Shaping a minibinder for a transposase helix-turn-helix protein

The target is an Actinomycetes protein annotated as containing a putative transposase helix-turn-helix domain, and the sequence used may be just one domain of it. The site is a mostly helical surface of aromatic and aliphatic side chains mixed with polar and basic ones.

Target sequence: MRTAYKVRVYPTAEQAAVLNRTFGCVRLVWNTVLAWRQARYRVEGVTTSYAQTDRYLTELKRDGGHDFLYEVSSVPLQQTLRHQHTAFVKDPQPAPSGA

Starting binder, with 83 residues and two helices: MSRKEVLEKGIEETKEKKDVVDEEISIIDDAIDEVDEKKESGEMSDEVADITFDTLVDIKMKLKDKSIDLLMILIFLEYMLKN

Every gain, loss or tie described here, like every structure, is a computed estimate and not a measurement. Each step makes one or more swaps in the working design, the best binder so far.

1. Binder Leu71, in the second helix, rests against target Thr80 and His83. What does L71Q do? It comes out behind in the prediction and is dropped. No reliable pose emerges, so we can only infer that a polar amide suits this spot less than leucine does.

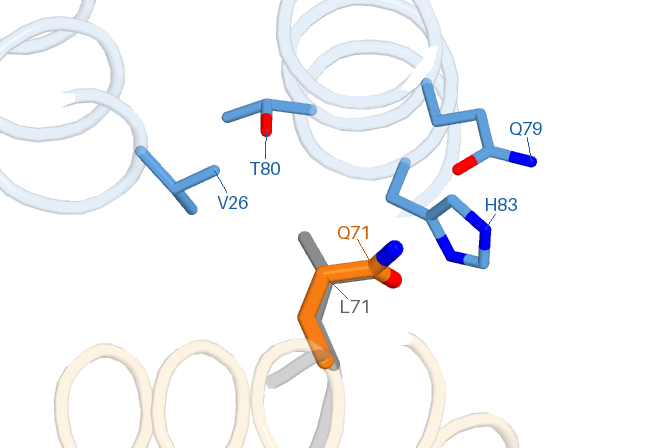
L71Q near target Val26, Gln79, Thr80 and His83, with the old side chain gray, the new one orange and target residues blue. Here and below, any dashes link polar atoms that lie close in one sampled model; the description keeps to bonds found in a majority of the models.

2. Binder Lys60 lies against target Phe88, and binder Ile68 against target Trp30. How do K60L and I68T fare together? The pair is inferior by the score and is set aside. The variant cannot be placed with confidence. A small, polar threonine may cover the tryptophan poorly, but either swap could be responsible.

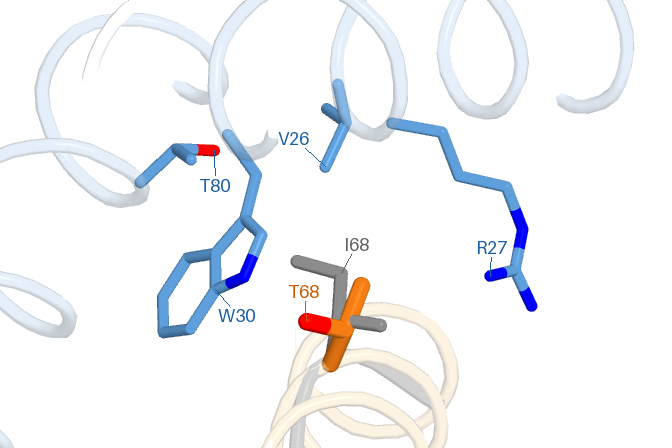
I68T beside target Val26, Arg27, Trp30 and Thr80.

3. Binder Phe53, in the second helix, has no stable target contact at this stage. Does F53N matter? The prediction is about level, and Phe53 stays. Asparagine finds no partner either, which probably explains the tie.

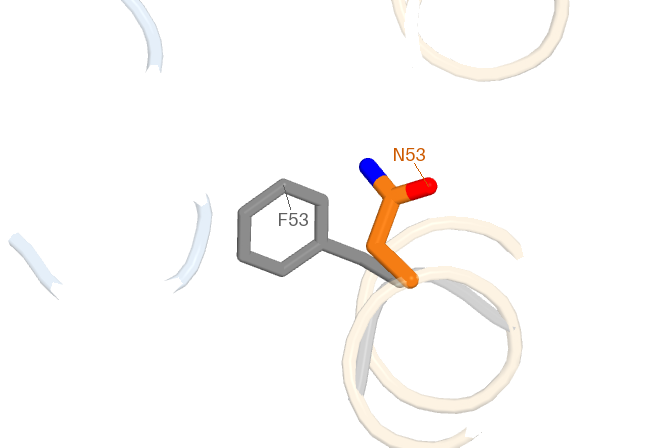
F53N, with no target residue near enough to draw.

4. In the first helix, binder Asp30 forms a salt bridge with target Lys90. What follows from D30G? The score hardly moves, and the working design stands. Glycine gives up the bridge, suggesting that this charge pair contributes little, as is common when water competes for the charges.

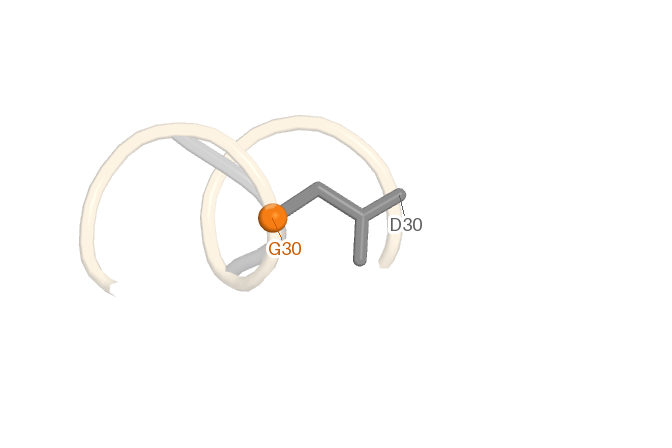
D30G, with no target residue within drawing range.

5. Binder Asp22, in the first helix, touches target Ala87, while binder Val57, in the second, has no regular partner. What comes of D22F with V57F? The variant comes out ahead in the prediction and becomes the working design. Phe22 spreads over target His83, Thr86 and Ala87, the pose shifts, and binder Ser67 gains hydrogen bonds to that histidine. Phe57 makes no lasting contact here. A ring at 22 plausibly buries this patch better than a carboxylate, though neither swap is tested alone.

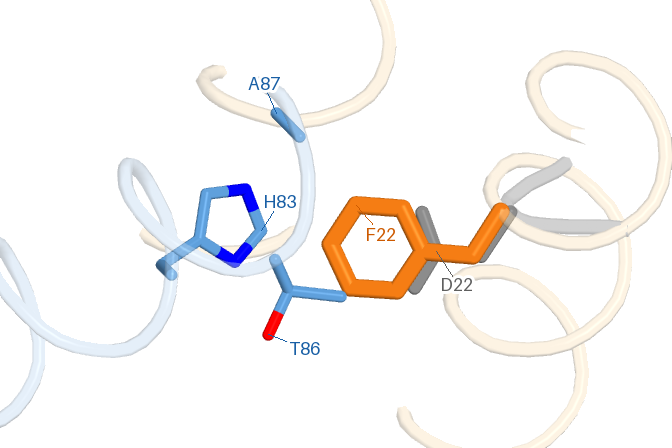
D22F next to target His83, Thr86 and Ala87.

6. Binder Ser67 now hydrogen-bonds to target His83, and binder Ile75 nestles among target Phe23, Val26 and Pro76. What if S67E and I75M are combined? The result is far inferior by the score, and neither is kept. With no dependable pose, the cause is uncertain: glutamate may be too long for serine's place, or flexible methionine may fit less snugly than isoleucine.

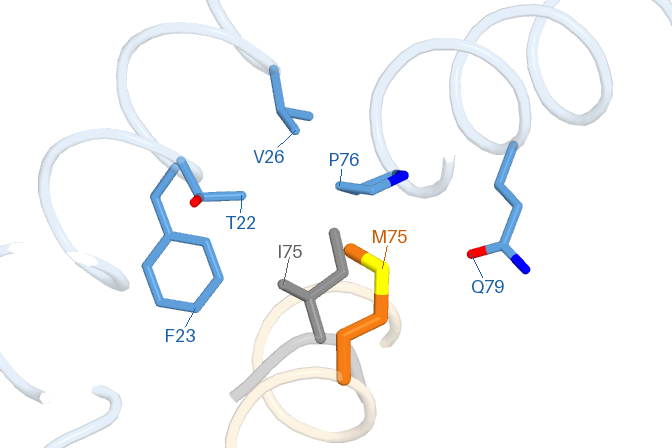
I75M among target Thr22, Phe23, Val26, Pro76 and Gln79.

7. Binder Ile68 leans on target Trp30. How does I68F compare? It is superior by the score and joins the working design. Phe68 reaches target Val26 and Arg27 as well as Trp30. Nearby, binder Leu71 picks up target Gln79, while binder Met72 loses target Arg27. The broad ring probably covers this helical face more fully, which would also fit the setback with threonine in step 2.

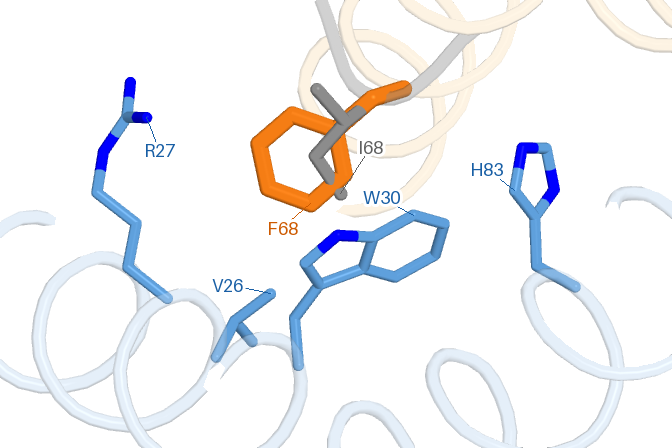
I68F with target Val26, Arg27, Trp30 and His83.

8. Binder Phe22 covers target His83, Thr86 and Ala87, and the binder's terminal Asn83 has a backbone hydrogen bond to target Gln15. What do F22Y and N83Y bring? They come out behind in the prediction and are discarded. Tyr22 trades packing against target His83 for a hydrogen bond to its backbone, Tyr83 keeps the terminal bond, and binder Phe76 gains target Met1. The altered contacts point tentatively to position 22.

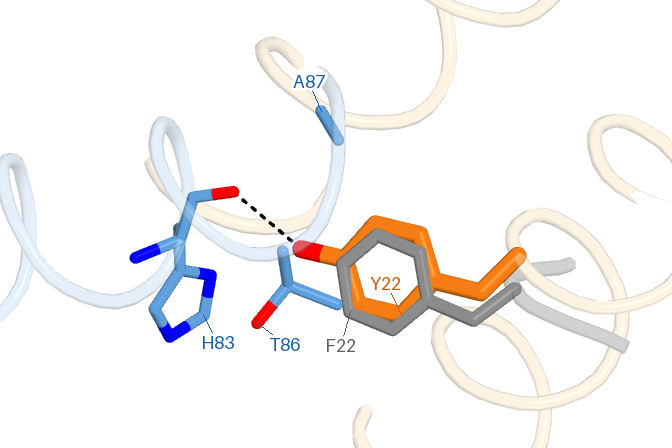
F22Y beside target His83, Thr86 and Ala87.

9. Binder Asp30 still pairs with target Lys90. What is the effect of D30S? The two designs score about alike, so aspartate remains. Serine holds no steady contact and, like glycine, suggests that the salt bridge is dispensable.

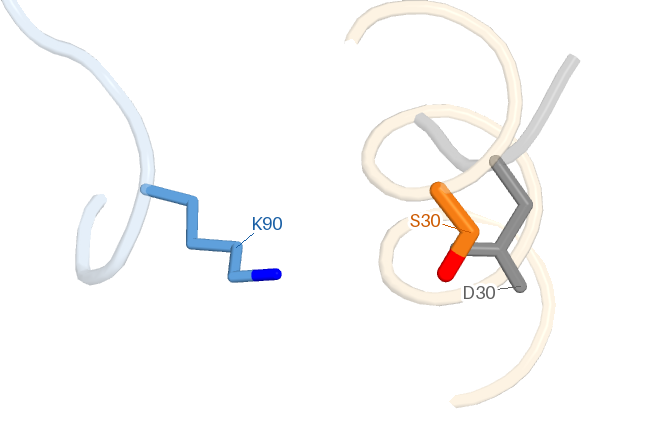
D30S near target Lys90.

10. Binder Ile75 meets target Phe23, Val26 and Pro76, while its neighbor Phe76 meets target Thr3, Pro11 and Leu19. Where do I75P and F76V lead? The variant falls far behind in the prediction and is dropped. It has no trustworthy pose. Proline lacks the backbone NH that a helix uses for hydrogen bonding, and valine has less reach than phenylalanine, so both shape and packing may suffer.

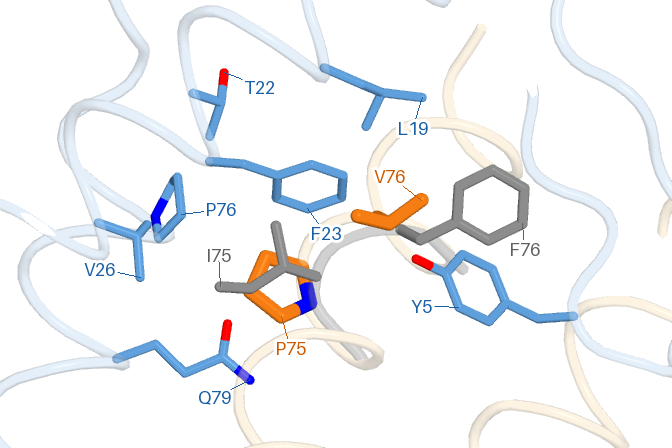
I75P and F76V amid target Tyr5, Leu19, Thr22, Phe23, Val26, Pro76 and Gln79.

11. Binder Met61 has no consistent partner at this point, and binder Ser67 has a backbone hydrogen bond to target His83. How does M61L with S67Y turn out? By the score it is far inferior, leaving the working design unchanged. Leu61 finds no partner, Tyr67 lies on target His83 and Ala87 without the hydrogen bond, and binder Leu71 loses target Gln79. A bulky residue at 67 may hinder close approach, although M61L could contribute.

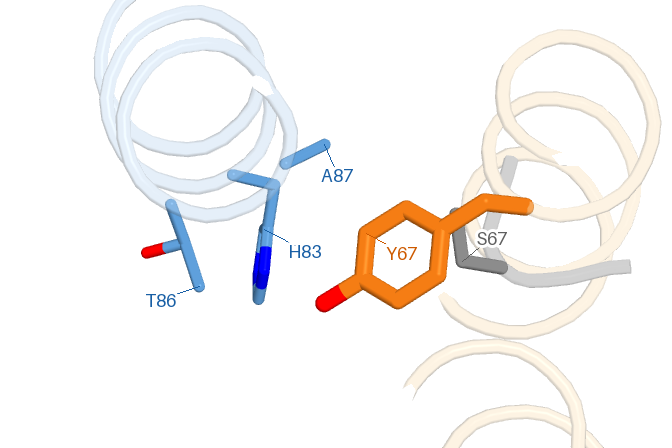
S67Y by target His83, Thr86 and Ala87.

12. Binder Phe22 sits over target His83, Thr86 and Ala87. What does F22Y do alone? It comes out behind in the prediction, so phenylalanine stays. Tyr22 keeps that packing and adds hydrogen bonds to target His83, while binder Met72 gains target Met1. These contacts do not explain the loss, though pulling the hydroxyl out of water may cost more than its bonds return.

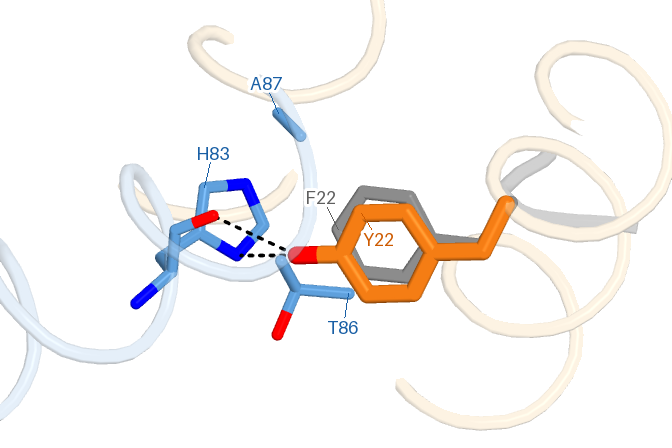
F22Y with target His83, Thr86 and Ala87.

13. Binder Asp29 touches target Lys90, while binder Lys64 lies along target Phe88 and forms a salt bridge with target Asp91. What happens with D29S and K64M? The pair is far superior by the score, and both are carried forward. Ser29 has no steady contact, but Met64 settles among target Trp30, Ala87 and Phe88. Binder Arg3 and Ile25 gain target Arg8 and Ala87, respectively, as binder Val6 leaves target Val7. Uncharged methionine likely suits these nonpolar surroundings better than lysine, though its share of the gain is not isolated.

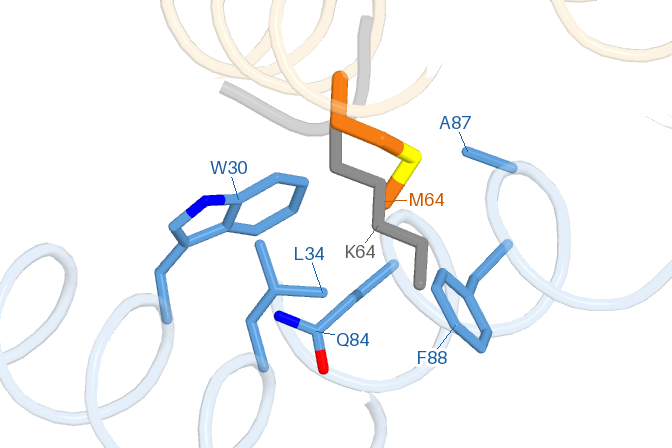
K64M among target Trp30, Leu34, Gln84, Ala87 and Phe88.

14. At the binder's tail, Asn83 makes a backbone hydrogen bond to target Gln15. Does N83G change anything? The prediction is essentially even, and the swap is not adopted. Glycine only grazes the glutamine, so this terminal contact seems to matter little.

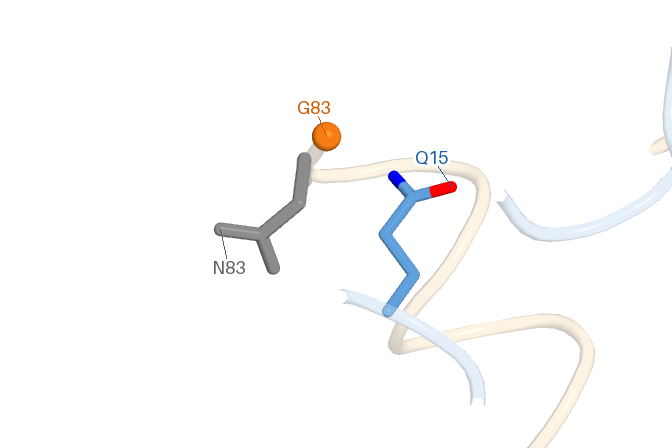
N83G near target Gln15.

15. Binder Ser67 hydrogen-bonds to target His83, and binder Met80 rests on target Pro11 and Gln15. How do S67L and M80S perform? They are inferior by the score and are left out. Leu67 contacts target Trp30 instead, and Ser80 holds no contact. Binder Met64 gains target Leu34 and Gln84, but binder Phe22 loses target His83 and binder Leu71 loses target Gln79 and Thr80. Disturbance around the histidine, lost methionine packing at 80, or both could be the cause.

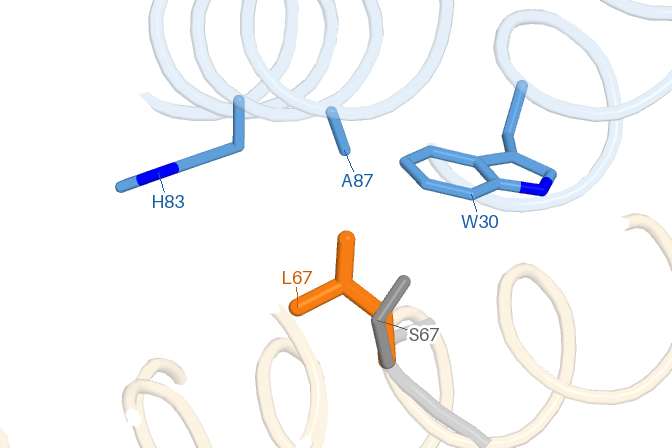
S67L beside target Trp30, His83 and Ala87.

16. Binder Phe76 contacts target Pro11, Leu19 and Phe23, and binder Glu78 hydrogen-bonds to target Gln79. What results from F76Y with E78S? The score shows a near tie, and the working design is retained. Tyr76 preserves the packing and adds a hydrogen bond to the backbone of target Val9, while Ser78 loses glutamate's bond. Both swaps may be mild, or their effects may cancel.

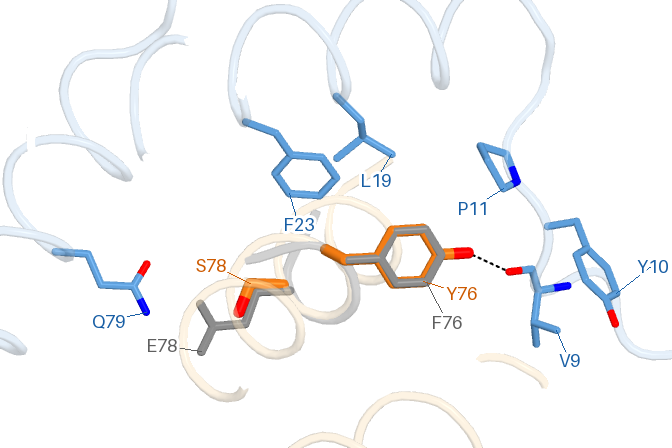
F76Y and E78S with target Val9, Tyr10, Pro11, Leu19, Phe23 and Gln79.

17. Binder Lys60 lies against target Phe88 and hydrogen-bonds to its backbone, while binder Phe76 spans target Pro11, Leu19 and Phe23. What about K60F with F76I? This variant comes out far behind in the prediction and is not kept. Phe60 retains the packing without the bond, and Ile76 reaches only target Phe23. Binder Phe53 and Phe57 also lose their contact with target Tyr41, and binder Asp54 its salt bridge to target Arg42. Shorter reach at 76 and the missing bond at 60 are both plausible causes.

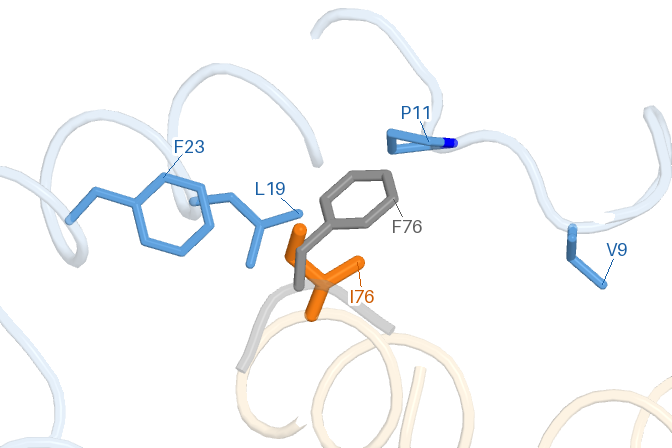
F76I near target Val9, Pro11, Leu19 and Phe23.

The best variant overall is the working design from step 13, which carries D22F, D29S, V57F, K64M and I68F. It comes out far ahead of the start in the prediction, with a confidently modelled interface.

Final sequence: MSRKEVLEKGIEETKEKKDVVFEEISIISDAIDEVDEKKESGEMSDEVADITFDTLFDIKMKLMDKSFDLLMILIFLEYMLKN

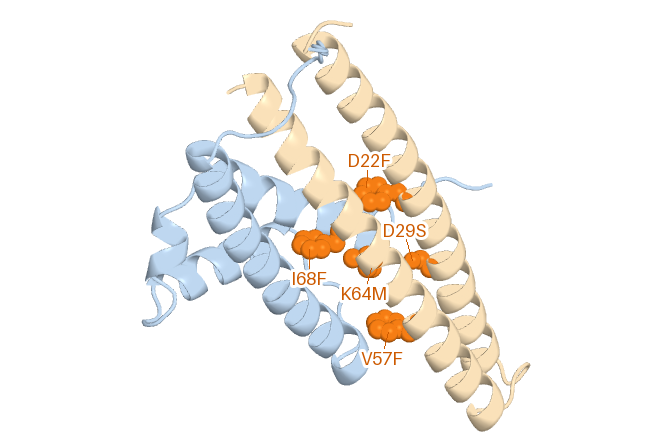
The final complex, with the target pale blue, the binder pale orange and side chains that differ from the start as orange spheres.

The predictions favor a binder whose second helix presents a long nonpolar face. The clearest preferences are phenylalanine at 68, against target Val26, Arg27 and Trp30, and leucine over glutamine at 71. In the first helix, position 22 does best with phenylalanine over target His83, Thr86 and Ala87, where even tyrosine falls short.

Paired swaps give less certain support to binder Met64 between target Trp30 and Phe88, a small Ser67 bonded to target His83, Ile75 by target Phe23 and Val26, and an aromatic ring at 76 by target Pro11 and Leu19. The same holds for binder Lys60, Met80 and Phe57, the last of which ends up against target Gln38, Tyr41, Arg42 and Phe88.

The predictions disfavor larger residues at 67, proline within the contact helix, and smaller or more polar replacements in the central nonpolar face. They are largely indifferent to the polar contacts of binder Asp30 and Asn83, so well-fitted nonpolar packing appears to count for more here than an extra bond at the edge.